# A nanobody against an ABM domain protein

The nanobody covered a surface where helices, bearing both hydrophobic and basic side chains, ran into an acidic loop. That surface belonged to an ABM domain-containing protein from Actinomycetota. All structures and effects described here came from a structural model, and are plausible predictions that no experiment has checked.

Target sequence: MLAIARFNVALGNAAHFEAELSVALEALSQCAGFVKGEIGQNLDESSLWTLVTHWENVGSYRRALSNNNVKMNAIPLLAQAIDEPGAYEKPYSE

Starting nanobody: EVQLVESGGGLVQPGGSLRLSCAASGFSFRYFDMGWFRQAPGQEREFVALIKRNDGSTDYEDSAKGRFTISRDNAKNTVYLQMNSLKPEDTGVYFCAASFYLTRSASPGTYWGQGTQVTVSS

Backbone model:
């Protein structure tokens, strides 16, 4: 299972946003069922950023969103994401 | 622990009104989309209404438009459904829903309450 969040970031805020995004990823990375995470800045549209996280299953992802550390250090940032569906499953499950 | 506790259901006559409440805890309520779904016996759970976290924009299933109003109070961690002009076809168990991204088709990451019964009967 993977979660994709995309962000529109004003150019003057990029350094602060990157720092906040790193704090958010660290908080998520401490949760049970976290597999890996990546931060990206779009090559063609520099104001567009992404956070991609991989989870063992939907349950582990959902429990992470209610974790106390995640609520304090990640949720306020994730709530700023572009309003779009971000939860994905492998199209062919084993 | 995430909890969604619905209340305010009951028996009413056609044309009557009910106000449902859903008290939420264990997650950052203000950052989640909230909604209501209903399920009649032998039927699938159906979308009723949702309210977005950011701008408070709302969406309703067609038959609820003009009759139902969804609202949220972030200070009380509560979402409401005001139901007016109730019809027998509104009968069912009403479930509170919470998701980071809530749609009419409810994502796999959605949190659910236990439900509250609404019965509209002459």
């Amino acid at each position: 299972m993977l979660a994709i969040a995309r962000f529109n970031v004003a150019l003057g805020n990029a350094a602060h946003f990157e720092a906040e995004l790193s704090v958010a990823l660290e908080a998520l990375s401490q949760c049970a069922g976290f597999v890996k995470g990546e931060i990206g800045q779009n090559l063609d549209e520099s104001s567009l950023w992404t956070l991609v996280t991989h989870w063992e299953n939907v349950g582990s992802y959902r429990r992470a969103l209610s974790n106390n550390n995640v609520k304090m250090n990640a949720i306020p940032l994730l709530a700023q994401a572009i309003d779009e569906p971000g939860a994905y499953e492998k199209p062919y499950s084993e | 622990e995430v909890q969604l506790v619905e209340s305010g259901g009951g028996l009413v006559q056609p044309g009557g009104s009910l106000r449902l409440s859903c008290a939420a805890s264990g997650f950052s309520f203000r950052y989640f989309d909230m909604g209501w779904f209903r399920q009649a016996p032998g039927q699938e759970r159906e979308f009723v209404a949702l309210i977005k976290r950011n701008d408070g924009s709302t969406d309703y299933e067609d038959s609820a438009k003009g009759r139902f109003t969804i609202s949220r109070d972030n200070a009380k961690n509560t979402v409401y459904l005001q139901m007016n002009s109730l019809k027998p076809e509104d009968t069912g168990v009403y479930f509170c829903a919470a998701s980071f991204y809530l749609t009419r088709s409810a994502s796999p990451g959605t949190y659910w309450g236990q439900g509250t019964q609404v019965t509209v009967s002459s």

Numbering runs sequentially along each chain, without an antibody scheme. At the start, the binder's Y31 in CDR1 lay against target I75, P76 and A79. In CDR3, F100 met target L78 and A79, Y101 covered the D83 to P85 loop, P108 touched V58, and Y111 engaged R62. Target D83 formed a salt bridge with K52 of CDR2 but also sat near the binder's like-charged D33.

## CDR3 and CDR1 across the loop and helices

Predicted affinity following Y101W turned out higher than at the start. The tyrosine had rested on target D83, E84 and P85. The larger indole kept those contacts, reached G86 and hydrogen-bonded to the backbone of I82, which may explain the gain. Elsewhere, binder F100 picked up target L65 while P108 left V58. This mutant became the running best.

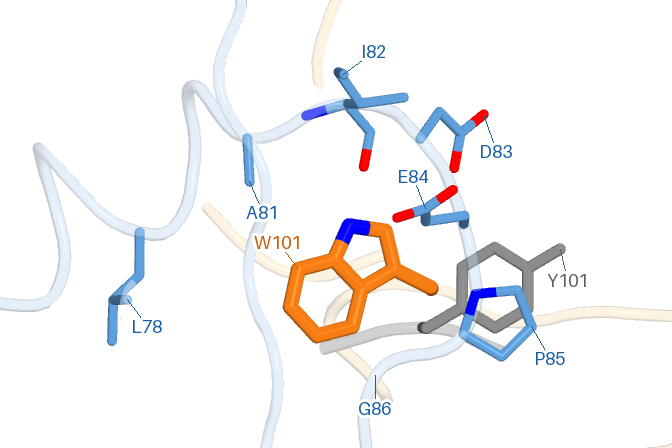
Y101W beside target I82 to G86, with the old side chain in gray, the new one in orange and target residues in blue. The close-ups each come from a single predicted structure, whose polar contacts are dashed; the discussion ignores those that don't recur across predictions.

With S28A+G109T, modelled binding improved. In CDR1, S28 had only grazed target K71 and I75, whereas alanine settled against K71. In CDR3, threonine packed against target Y61, which glycine had scarcely reached. Binder F32 gained target L65 and Y111 a hydrogen bond to S66, although the backbone bond between binder T110 and target R62 went. Neither mutation could be credited alone, and both were carried forward.

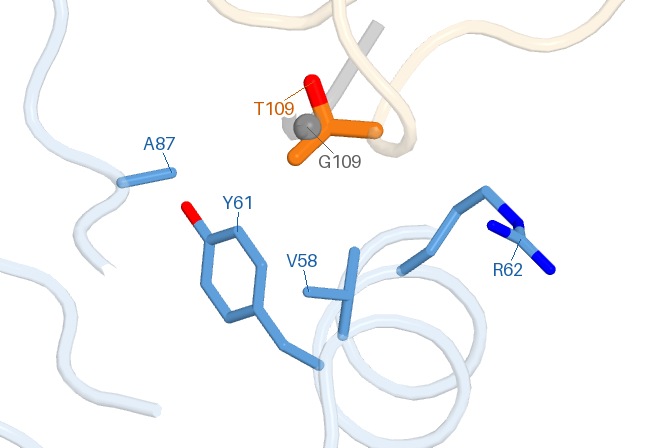
G109T with target V58, Y61, R62 and A87.

For W101Q+T109E, predicted binding deteriorated sharply relative to the running best. W101 had by now been lying along target E84 to A87, bonded to the E84 backbone, with T109 against Y61. The mutant had no reliable placement on the target. Losing the ring or adding a carboxylate beside Y61 could each have been responsible.

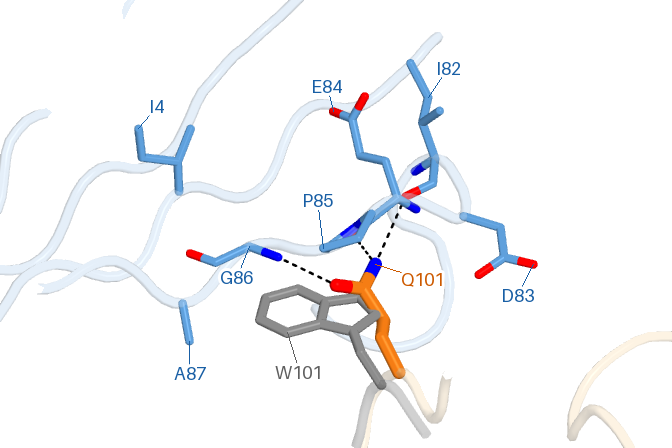
W101Q with the target stretch from I82 to A87.

In simulations of the complex, the F27E mutant was predicted to bind far less favorably than the running best. This CDR1 phenylalanine had only brushed target S66 and K71, so its contacts did not explain why the model could no longer settle on a pose. The ring may have supported the fold of CDR1, a job for which glutamate is poorly suited.

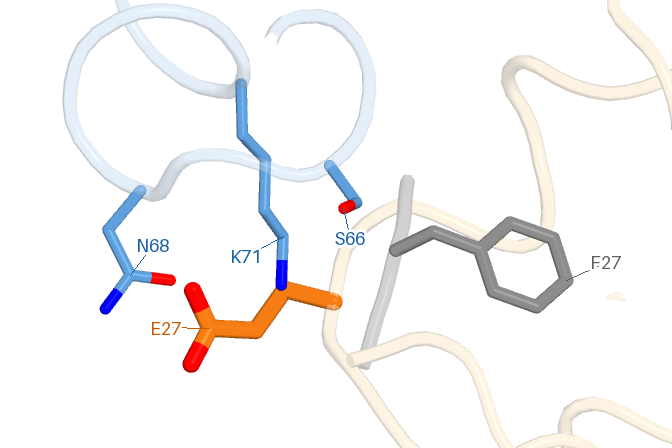
F27E laid onto the earlier pose, near target S66, N68 and K71.

The computed verdict on Y31W+T109V was strongly destabilizing for binding. The nanobody shifted, and its residue 31 left target I75, P76 and A79 for L25 and E26. V109 found no lasting partner, and the binder's F32, P108 and Y111 lost contacts with target L65 and R62. The indole may have been too bulky for the original site, but the valine could also have contributed.

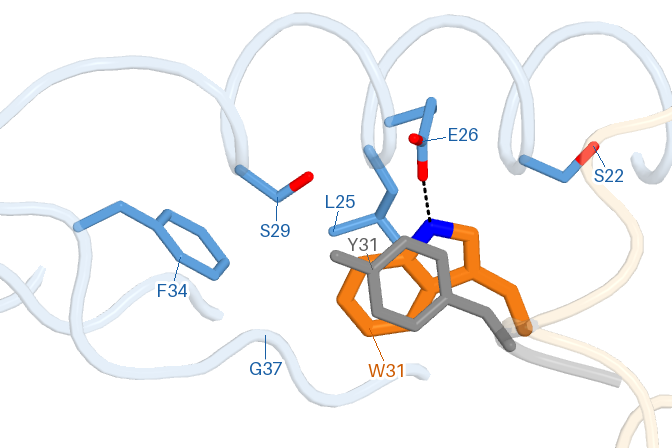
Y31W near target L25 and E26, with the old binder laid onto the new pose.

Swapped into the running best, T109R severely impaired predicted binding. Threonine had fitted against target Y61, while arginine left the complex without a dependable pose. I suspect that a long cation was hard to accommodate there, particularly with target R62 nearby.

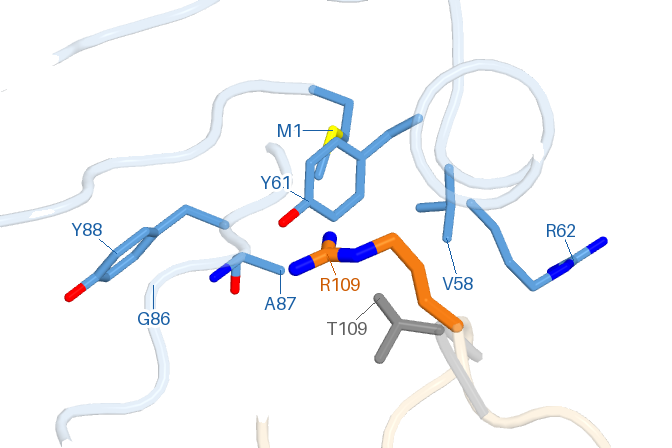
T109R laid onto the earlier pose, among target V58, Y61, R62 and A87.

Predicted affinity following Y31F was about unchanged. Phenylalanine covered target I75, P76 and A79 just as tyrosine had, suggesting that the ring did the work on this nonpolar patch and the hydroxyl added little. The running best kept its tyrosine.

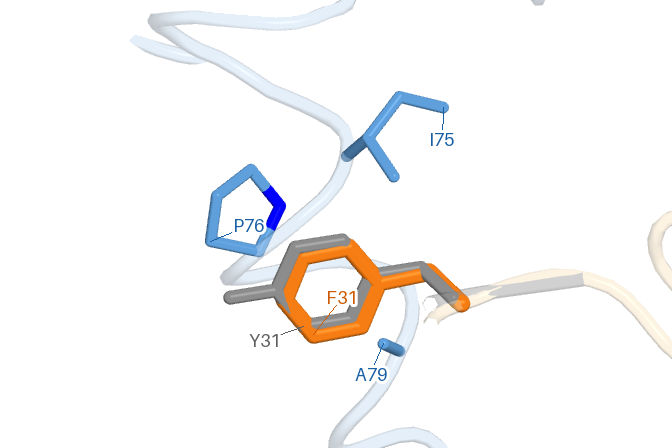
Y31F against target I75, P76 and A79.

## CDR2 and the acidic loop

With R53F+Y111R, modelled binding weakened greatly. R53 in CDR2 had made only glancing contact with target L78 and A79, whereas Y111 had leaned on target R62 and hydrogen-bonded to its backbone and to S66. No trustworthy pose emerged. Repulsion between the new arginine and R62 was a plausible cause, though the mutations were not tested separately.

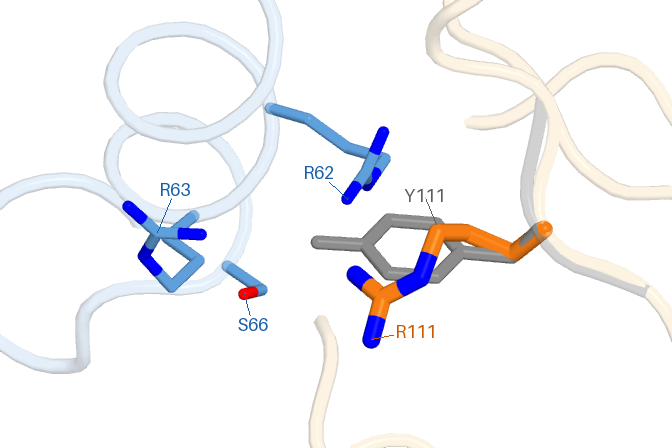
Y111R laid onto the earlier pose, beside target R62, R63 and S66.

For K52N, predicted binding deteriorated relative to the running best. The lysine's salt bridge to target D83 became a hydrogen bond from a neutral amide. The neighboring binder residue R53 took up a salt bridge with D83, but this apparently did not make up for the charge lost at 52.

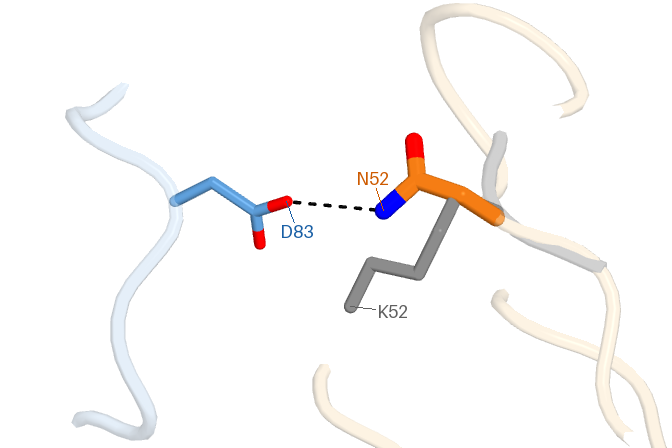
K52N facing target D83.

In simulations, the reversion W101Y was predicted to bind more favorably than the running best. Tyrosine gave up the indole's bond to the target E84 backbone and its reach to G86 and A87, returning to D83, E84 and P85, while binder Y111 gained packing against target S66. The contacts did not clearly explain the reversed preference. S28A+G109T had arrived in the meantime and may have changed which ring fitted best. Y101 was carried forward.

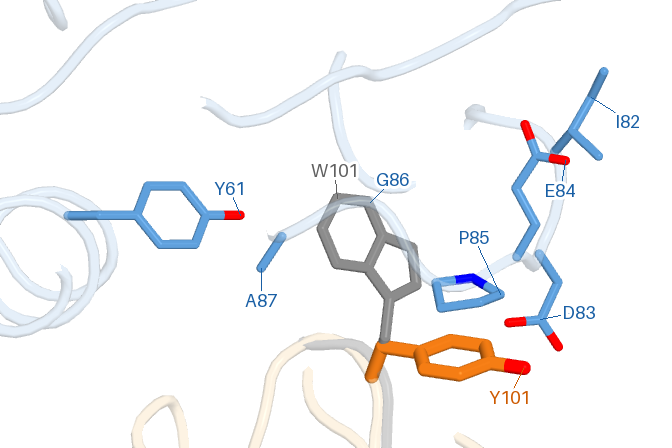
W101Y along target D83 to A87.

## The helical patch and the adjoining loop

A28W+Y31V was computed to be strongly destabilizing for binding. Binder residue 28 moved from target K71 to I75 and P76, ground that Y31 had covered, while V31 retained only A79. Binder F32 lost target L65, and F100 lost L78 and A79. Redistributing bulk within CDR1 seemed to have unseated the neighboring aromatics.

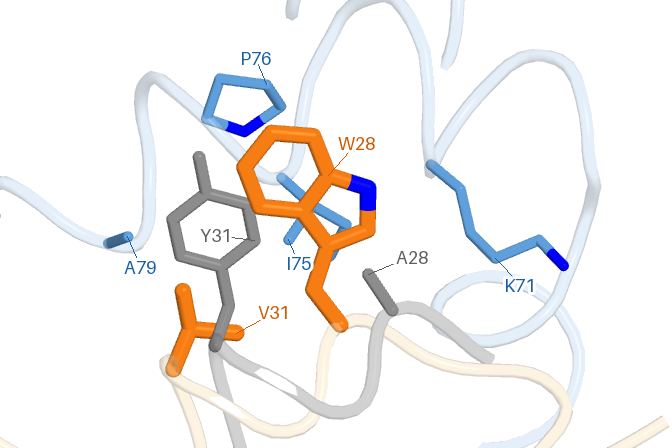
A28W+Y31V with target K71, I75, P76 and A79.

Introduced into the running best, T103R impaired predicted binding. This CDR3 threonine had no steady partner, and arginine formed a salt bridge with target D83. However, packing was lost between binder F32 and target L65, and between Y111 and S66. The new ion pair, at an aspartate already paired with binder K52, was perhaps worth less than that packing.

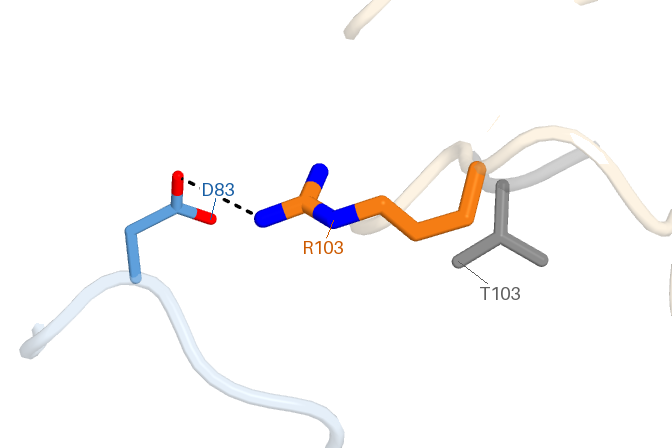
T103R next to target D83.

Predicted affinity following Y101N turned out much lower. Asparagine hydrogen-bonded to target D83 and the E84 backbone, but of the ring's packing partners it kept only P85, and binder Y111 no longer packed against target S66. Polar bonds must compete with water, and they probably could not replace a broad aromatic face.

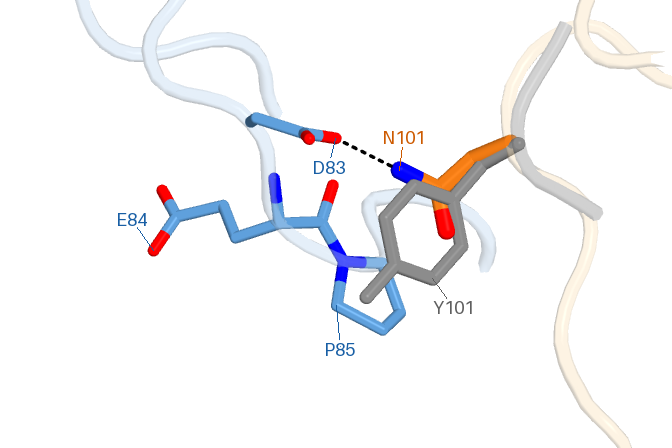
Y101N with target D83, E84 and P85.

With Y31A, modelled binding weakened greatly. The methyl group hardly reached target I75 and A79, and the P76 contact vanished. Binder F100 also lost target L65 and I75, and Y111 its packing on S66. Taken with the tolerated phenylalanine, this suggested that a ring at 31 both covered the helix and helped seat CDR3.

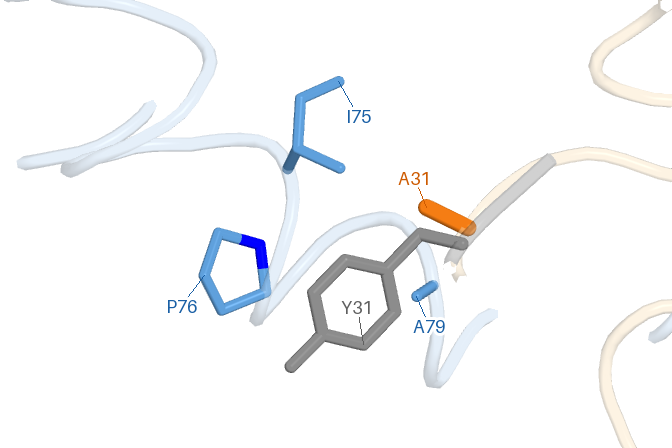
Y31A opposite target I75, P76 and A79.

For Y101V, predicted binding fell below that of the running best. Valine held target E84 and P85 but lost D83, and binder Y111 again lost its packing on S66. The penalty was milder than with asparagine, consistent with a site that rewarded nonpolar coverage despite its acidic residues.

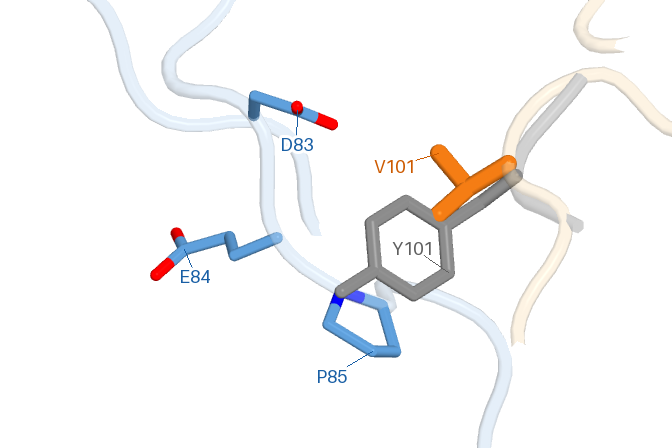
Y101V beside target D83, E84 and P85.

## CDR3 along the helices

In simulations, the Y101D+P108Y mutant was predicted to bind far less favorably than the running best, and no convincing pose was found. Aspartate replaced the ring that had covered target D83 to P85, presumably bringing like charges together. Proline had packed against target V58 and made a backbone hydrogen bond with R62, a fit that tyrosine might have disrupted. The two effects could not be separated.

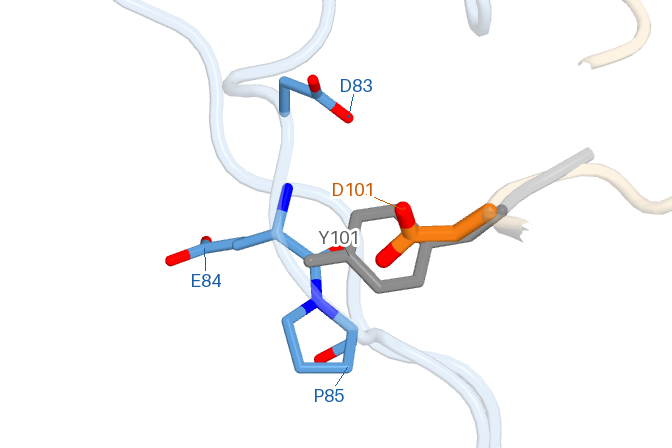
Y101D laid onto the earlier pose, by target D83, E84 and P85.

The computed verdict on F100W+Y111Q was stabilizing for binding. Tryptophan met the same target residues as phenylalanine, L65, I75, L78 and A79, and may have filled that hydrophobic site more completely. Glutamine stayed against target R62 but gave up the tyrosine's hydrogen bonds and its S66 contact. Binder Y31 also lost target P76, and T109 lost Y61, so the contacts alone did not account for the gain. Both mutations were kept, with their separate contributions unknown.

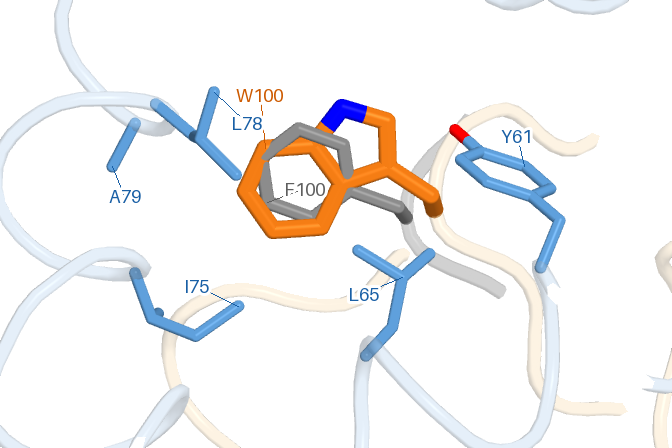
F100W among target Y61, L65, I75, L78 and A79.

## The whole interface

The best design overall was S28A+F100W+G109T+Y111Q. It was predicted to bind far better than the start, with a confidently modelled interface.

Final sequence: EVQLVESGGGLVQPGGSLRLSCAASGFAFRYFDMGWFRQAPGQEREFVALIKRNDGSTDYEDSAKGRFTISRDNAKNTVYLQMNSLKPEDTGVYFCAASWYLTRSASPTTQWGQGTQVTVSS

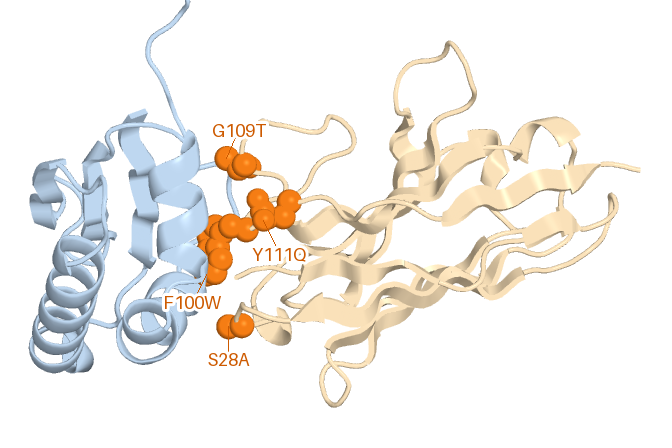
The final complex, with the target in pale blue, the binder in pale orange and side chains that differ from the start as orange spheres.

On the target's helices, the predictions favored aromatic side chains: W100 against target L65, I75, L78 and A79, with F32 on L65 and tyrosine or phenylalanine at 31 over I75 and A79. The acidic loop was best served by another ring at binder position 101, tyrosine in the final context, and by K52 paired with target D83. Around this core, the favored binder kept F27 against target S66 and P108 against V58, with compact residues at 28 and 109. Glutamine at 111 suited target R62, at least alongside W100.

The predictions argued against shrinking the rings at 31 or 101, trading K52 for a neutral amide, or placing glutamate at 27 or arginine at 109. They also disfavored new hydrogen bonds or salt bridges to the acidic loop when these came at the expense of existing packing.